Researcher: Which surface of the target does this binder cover?

Modeller: A patch of strands and adjoining loops on the sporulation protein YqfC from Candidatus Faecivivens, mixing hydrophobic and acidic side chains with exposed backbone. Nothing here is measured, as structures and outcomes alike are computed.

Researcher: The target sequence is MAKKSNGFWDELKISMTAPFQVWENGVIYTERCSAVLDIGEGYLRFKLGKIPCTIWGSGLEILSYQDNRLLARGEVERIDFG

The starting binder, a nanobody, is QVQLVETGGGLVQAGGSLRLSCAASGRLSELNRIAWFRQAPGTEREFVALIILDSLPKYADSVKGRFVISRDNDKNMAYLQMNSLKSEDTAIYYCGASTIVRSRNQYSESAYDYWGQGTQVTVSS

This is the structural model for those sequences.
């Protein structure tokens, strides 16, 4: 039997199927961005696979989006899923 | 350096249609936001339409339902289809673009780094 808690196993599984990274320097990166839904003052909204995701913050910028790869940056304050 | 050139302007009767084109001198696909602005005599440039990436258009209220922005990266072209034209649409139309899509000031000319020289659209009543 694997030595995993249900919470850790679930989090690891999510990371392996739909990686989404926020870096200390404000970089936001994912290879699973199926759509960019909107960008406005204080927010960037996109789909991570089938799941809508909203990044709240300041100075948000999309640097590139190609082949489901979203590269963005800004001062991230909160991330909402759903 | 990117150069943008607008074409397709002209004289048209009210209720008619025109399609504006914006040709880019580099790869259009590297311009992640493209917009159309317009300027009538004695006014500031005003936002008309923008498209973010390939698929996220936004429009000024005055043109919603009548204008459609699009792009064709294979042809290095962006377009503004203008239908049901009104005399109030008479202006010089400018194509603007930016590589980076900044969340602030999207509807202001300050958000765009590259501009064309403009094309005149005149709508006669």
């Amino acid at each position: 039997m694997a030595k995993k808690s249900n919470g850790f196993w679930d989090e690891l599984k999510i990371s392996m199927t739909a990686p989404f990274q926020v870096w200390e320097n404000g970089v936001i990166y994912t290879e699973r961005c199926s759509a960019v839904l909107d960008i406005g003052e204080g927010y960037l909204r996109f789909k991570l696979g089938k799941i809508p995701c909203t990044i709240w913050g300041s100075g948000l910028e999309i640097l590139s989006y190609q082949d489901n790869r979203l590269l963005a940056r800004g001062e991230v304050e909160r991330i909402d899923f759903g | 350096q990117v150069q943008l050139v607008e074409t397709g302007g002209g004289l048209v009767q009210a209720g008619g249609s025109l399609r504006l084109s914006c040709a880019a001198s580099g790869r259009l696909s590297e311009l992640n936001r493209i917009a159309w602005f317009r300027q009538a005599p004695g006014t500031e440039r005003e936002f008309v339409a923008l498209i973010i990436l390939d698929s996220l258009p936004k429009y000024a209220d005055s043109v919603k339902g009548r204008f459609v922005i699009s792009r064709d990266n294979d042809k290095n072209m962006a377009y503004l289809q203008m239908n049901s034209l009104k005399s109030e649409d008479t202006a010089i139309y400018y194509c603007g673009a930016s590589t980076i899509v900044r969340s602030r000031n999207q509807y202001s000319e300050s958000a765009y780094d590259y501009w064309g020289q403009g094309t005149q659209v005149t709508v006669s009543s």

Numbering runs sequentially along each chain. Where do the binder's loops sit?

Modeller: CDR3 lies along target Leu60 to Leu63 and reaches Ile39 and Gly40. CDR2 covers target Val36 to Ile39 and Tyr65, and CDR1 meets the backbone of Leu63. Each step swaps binder residues in the running best and is compared with it.

Researcher: What does E30D do? Glu30, in CDR1, has no steady target contact.

Modeller: It ranks about the same, so Glu30 stays. Aspartate makes no lasting contact either, and shortening an acid away from the interface probably changes little.

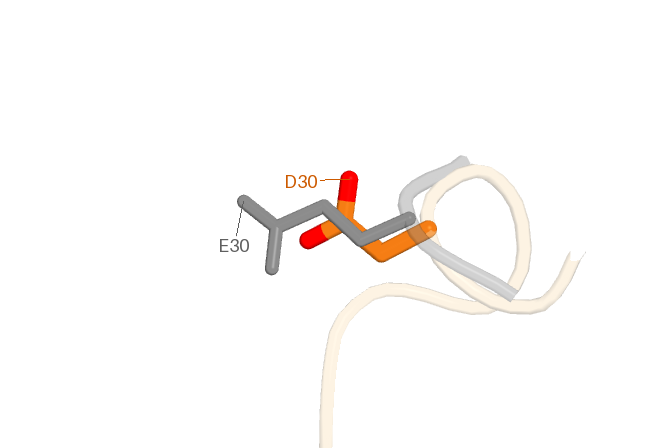
E30D, with the old side chain gray and the new one orange; target residues, blue in these close-ups, are too distant to appear here. Here and below, any dashes link polar atoms that lie close in one sampled model; the discussion ignores those that don't recur across predictions.

Researcher: And I100Q? Ile100, in CDR3, packs against target Glu61 and Leu63.

Modeller: It is predicted to impair binding severely, and no reliable pose emerges. A polar amide is probably a poor substitute for a branched hydrocarbon against Leu63.

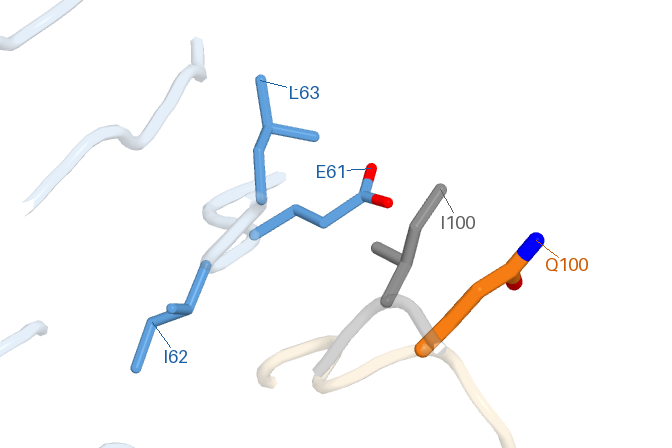
I100Q with target Glu61, Ile62 and Leu63.

Researcher: Take N32A/K58W/R102P/S103H. Asn32 hydrogen-bonds to target Leu63's backbone. Lys58, in CDR2, forms a salt bridge with target Asp38 and bonds to Ile39's backbone. Arg102 rests on target Glu61, while Ser103 lies against Ile39, Gly40 and Leu60, bonding to Leu60's backbone.

Modeller: The set ranks far worse, with no trustworthy pose. It removes a salt bridge and puts proline into a stretch that pairs with the target's backbone, but no one swap can be blamed.

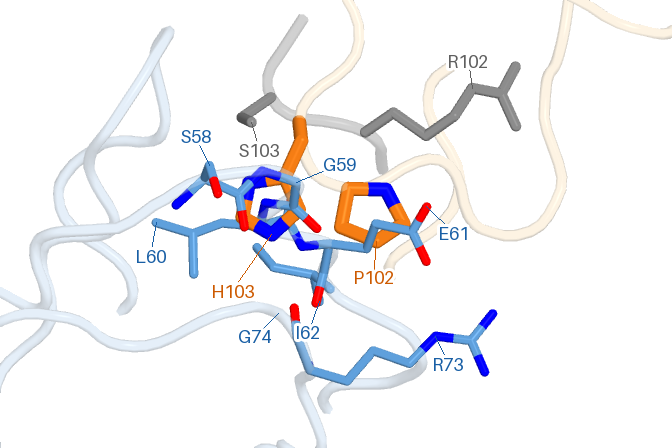
S103H and R102P, laid onto the earlier design's pose, with target residues including Gly59, Leu60 and Glu61.

Researcher: What about N32E/I100V/V101N/R102K? Besides the contacts of Asn32, Ile100 and Arg102, this involves Val101, which packs on target Ile39 and Ile62 and pairs backbones with Ile62.

Modeller: It is expected to reduce affinity sharply, and the binder cannot be placed with confidence. Less hydrophobic surface in CDR3 or an added acid near an acidic target could contribute, though the effects are inseparable.

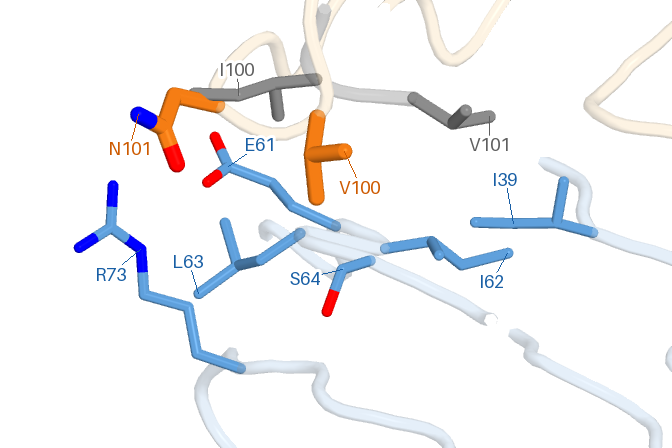
V101N and I100V, laid onto the earlier design's pose, with target residues including Ile39, Ile62 and Leu63.

Researcher: How does R33L fare? Arg33, in CDR1, makes no lasting contact with the target.

Modeller: It is predicted to improve binding and joins the running best. Leu33 has no steady contact either, and Val101 loses its packing on target Ile39, so the contacts don't explain the gain. An indirect effect on loop shape is possible.

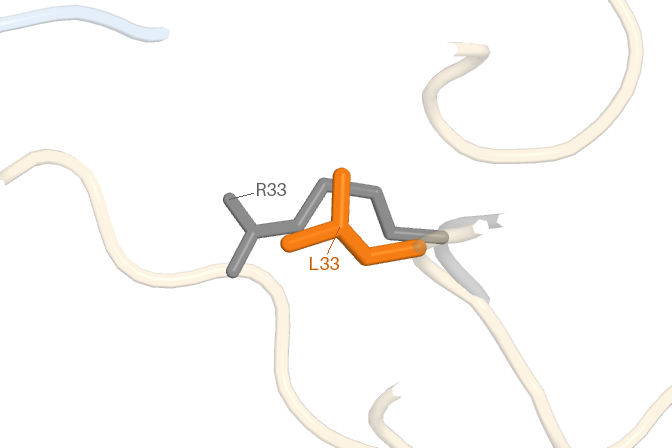
R33L, with no target residue near enough to draw.

Researcher: Now V101W, where valine packs on target Ile62 and pairs with its backbone?

Modeller: That ranks worse. Tryptophan keeps the pairing and touches target Ile39, Leu60, Glu61 and Ile62. However, binder Lys58 loses its salt bridge, Ile100 leaves target Glu61, and Leu56 shifts from target Leu37 to Ile39. The ring seems to make room at its neighbours' expense.

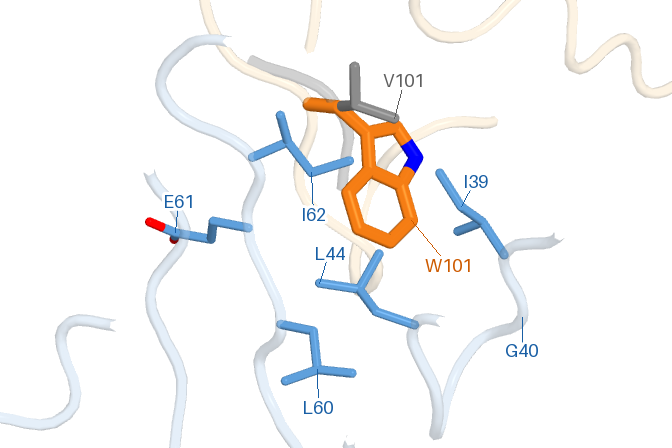
V101W with target residues including Ile39, Leu60, Glu61 and Ile62.

Researcher: And V101F, replacing the same valine against target Ile62?

Modeller: Predicted binding is greatly impaired. Phenylalanine packs on target Ile39 and Ile62 and keeps the backbone bond, but the salt bridge again breaks, and binder Ser103 stops packing on Ile39 and Gly40. Both rings appear to disturb the fit, though size alone cannot explain why the smaller does more harm.

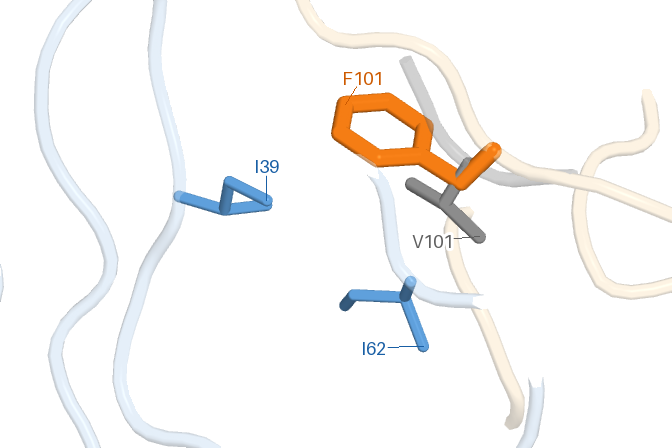
V101F with target Ile39 and Ile62.

Researcher: What of S103N? Ser103 nestles against target Ile39, Gly40 and Leu60. Its backbone bonds to those of Glu41 and Leu60, and its side chain also bonds to Leu60's backbone.

Modeller: The swap is expected to reduce affinity. Asparagine retains the packing and backbone pairing but loses the side-chain bond, and binder Arg104 leaves target Glu41. The larger side chain may crowd this close approach.

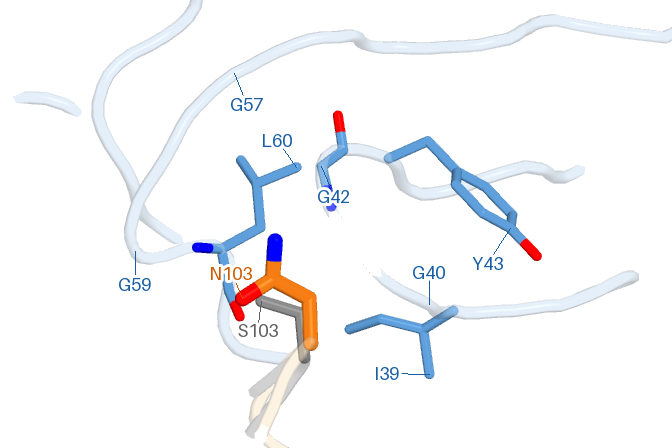
S103N with target residues including Ile39, Gly40 and Leu60.

Researcher: Consider V101T, again at the valine that packs and pairs with target Ile62.

Modeller: It ranks far worse and yields no dependable pose. Threonine has nearly valine's shape, with a hydroxyl replacing a methyl. Together with the aromatic swaps, this suggests the site needs something both compact and nonpolar.

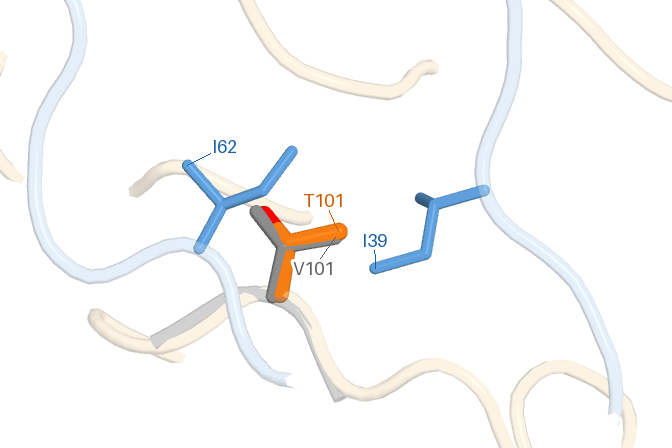
V101T with target Ile39 and Ile62.

Researcher: How about L56Y? Leu56, in CDR2, lies against target Val36 and Leu37.

Modeller: A large drop in affinity is expected. Tyrosine only grazes target Leu37 and no longer packs on Val36. Its long, rigid ring probably cannot settle where leucine does.

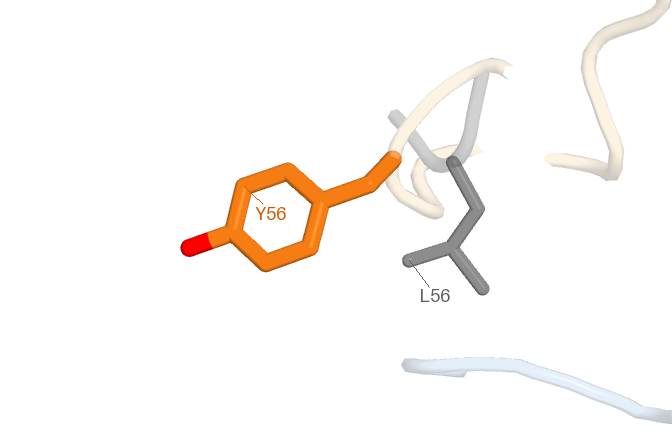
L56Y, with the old binder laid onto the new pose and no target residue near enough to draw.

Researcher: And N32V, where asparagine hydrogen-bonds to target Leu63's backbone?

Modeller: This ranks far worse than the running best. Valine merely brushes target Ile62 and Leu63, and binder Ser103 loses its packing on Gly40. A hydrocarbon cannot replace the amide's hydrogen bond, which likely helps position the binder.

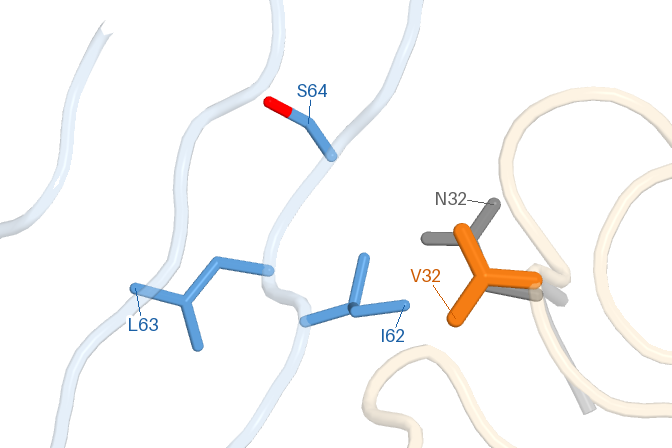
N32V with target Ile62, Leu63 and Ser64.

Researcher: What happens with S103G? Serine has its packing on target Ile39, Gly40 and Leu60, its side-chain bond, and backbone bonds to Glu41 and Leu60.

Modeller: It is expected to enhance affinity, and Gly103 is carried forward. Only the backbone bonds to target Glu41 and Leu60 remain. Serine's hydroxyl thus looks dispensable, which suggests asparagine's problem is bulk.

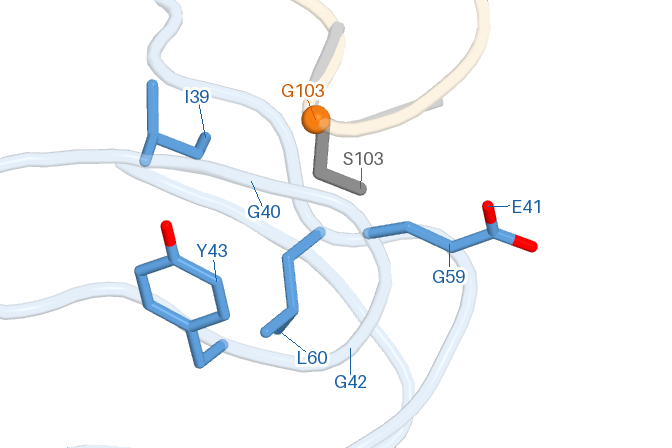
S103G with target residues including Ile39, Gly40, Glu41 and Leu60.

Researcher: Next is L53S. Leu53, in CDR2, contacts target Val36, Ile62 and Tyr65.

Modeller: It is predicted to impair binding heavily. Serine keeps only target Tyr65, and binder Leu56 also loses Val36. A small polar group probably leaves this hydrophobic patch poorly covered.

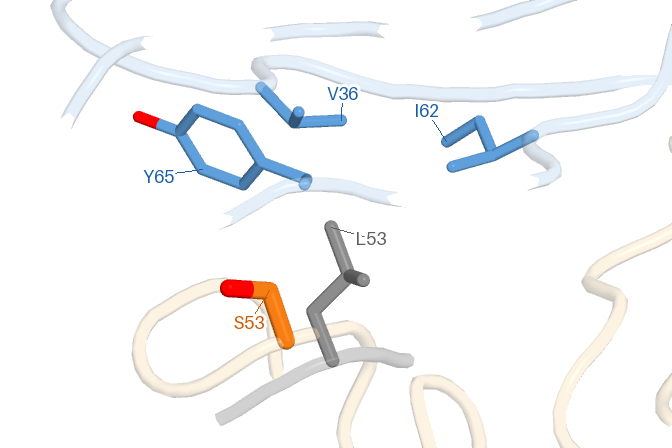
L53S with target Val36, Ile62 and Tyr65.

Researcher: Take L56V/G103S/R104L/Q106R. Leu56 packs on target Val36 and Leu37, and Gly103 pairs with the backbones of target Glu41 and Leu60. Arg104 rests on target Glu41, and Gln106 bonds to Ile39's backbone.

Modeller: Together they rank far worse. Val56 only skims target Val36, Leu37 and Asp38. Ser103 regains serine's packing and side-chain bond but loses the Glu41 pairing. Leu104 and Arg106 keep their predecessors' contacts, while Lys58 loses its bond to target Ile39. Looser CDR2 packing is a plausible cause, but it isn't isolated.

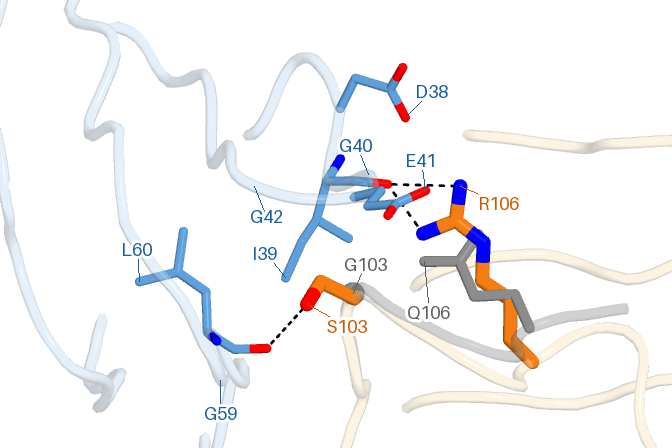
G103S and Q106R with target residues including Ile39, Gly40, Glu41 and Leu60.

Researcher: And G103S/N105G/Q106L/E109P, all in CDR3? Gly103 and Gln106 make those same hydrogen bonds, while Asn105 and Glu109 have no steady target contact.

Modeller: This combination is predicted to improve binding and becomes the running best. Ser103 packs on target Ile39 and Gly40 and bonds to Leu60, without the Glu41 pairing. Gly105 brushes target Glu41, Leu106 brushes Ile39, and Pro109 makes no lasting contact.

Binder Val101 regains target Ile39, but Lys58's bond to Ile39, Arg102's salt bridge with Glu61 and Arg104's packing on Glu41 all go. Glycine and proline may favor a better loop shape, though no single swap can take the credit.

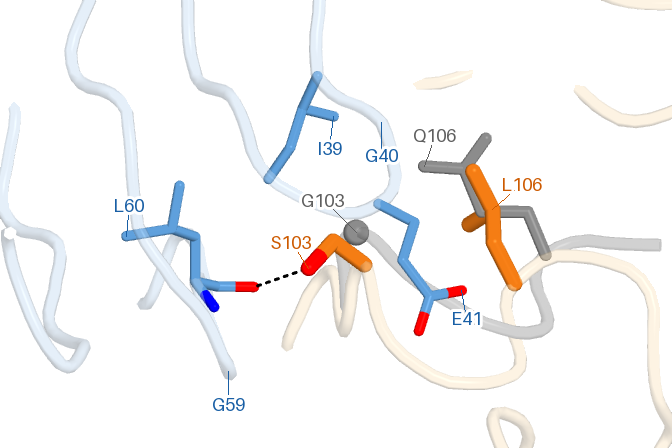
G103S and Q106L with target residues including Ile39, Gly40, Glu41 and Leu60.

Researcher: What does E30D do in this background, with Glu30 still lacking a steady contact?

Modeller: Expected affinity is essentially unchanged, and Glu30 remains. Aspartate also stays clear of the target, so the acid's length seems unimportant.

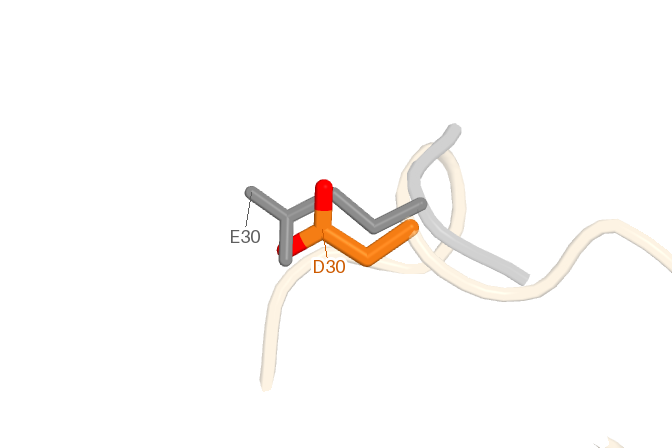
E30D, with no target residue close enough to show.

Researcher: How about K58I, where lysine forms the salt bridge with target Asp38?

Modeller: It ranks worse. Isoleucine hardly reaches target Asp38, and binder Ile52 loses its packing on Ile39. Removing the positive partner of that acid is the likely cost.

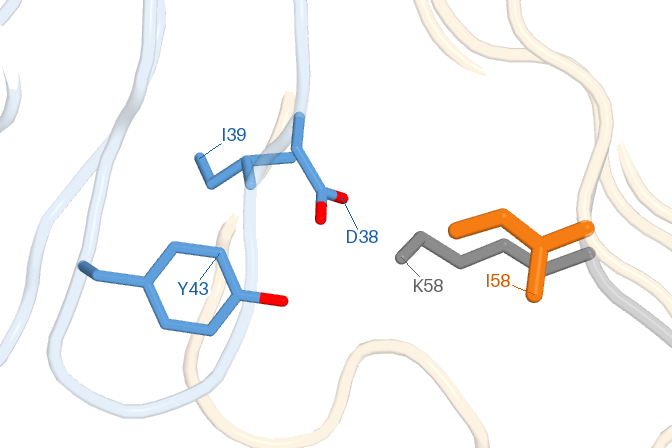
K58I with target Asp38, Ile39 and Tyr43.

Researcher: And I52L/I100F/R102K/L106Y? Ile52, in CDR2, packs on target Ile39, which Leu106 grazes. Ile100 lies against target Glu61 and Leu63, and Arg102 against Glu61.

Modeller: The set is expected to reduce affinity greatly. Leu52 only brushes target Asp38 and Ile39, while Phe100 and Lys102 keep the old partners. Tyr106 packs on target Ile39 and bonds to its backbone, and Ser103 gains contacts with Glu41 and Leu60, but Val101 loses Ile39. Rearranged packing around Ile39 may outweigh the additions, though no swap is singled out.

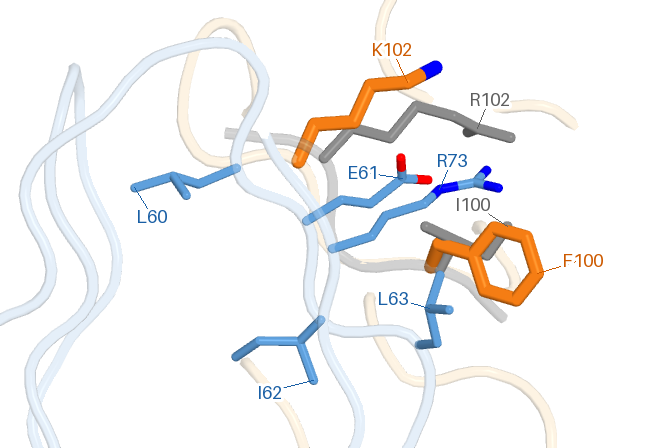
I100F and R102K with target residues including Glu61, Ile62 and Leu63.

Researcher: Which design comes out best overall?

Modeller: The one carrying R33L/N105G/Q106L/E109P, with serine back at position 103. It ranks far better than the start and has a confidently predicted interface.

Its sequence is QVQLVETGGGLVQAGGSLRLSCAASGRLSELNLIAWFRQAPGTEREFVALIILDSLPKYADSVKGRFVISRDNDKNMAYLQMNSLKSEDTAIYYCGASTIVRSRGLYSPSAYDYWGQGTQVTVSS

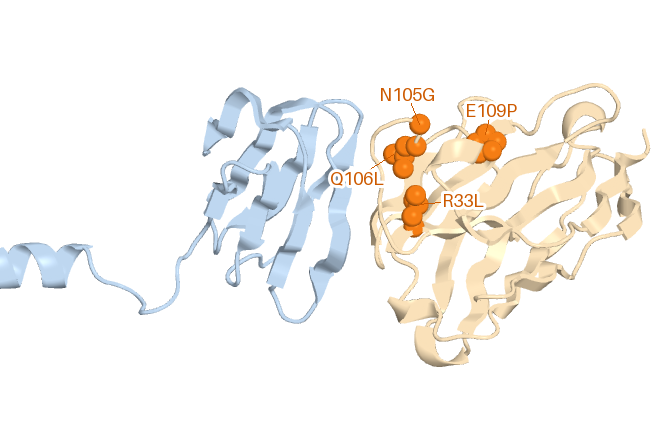
The whole final complex, with the target pale blue, the binder pale orange and side chains that differ from the start as orange spheres.

Researcher: So what does this target want from a binder?

Modeller: The predictions favor a CDR3 that pairs its backbone with target Leu60 and Ile62. That stretch suits a compact, nonpolar valine at binder position 101, isoleucine at 100 against target Leu63, and a small glycine or serine at 103, with Arg102 lying on target Glu61.

In CDR2, they favor leucines at 53 and 56 over target Val36, Leu37 and Tyr65, and a positive Lys58 facing target Asp38, with Ile52 resting on target Ile39. Asparagine is preferred to valine at binder position 32, although its bond is not among the final design's contacts.

They disfavor polar swaps at binder positions 53, 100 and 101, aromatic rings at 56 and 101, added bulk at 103, and losing the charge at 58. Extra contacts alone do not make a design rank better, and the swaps that remain lie at the edge of the interface or outside it.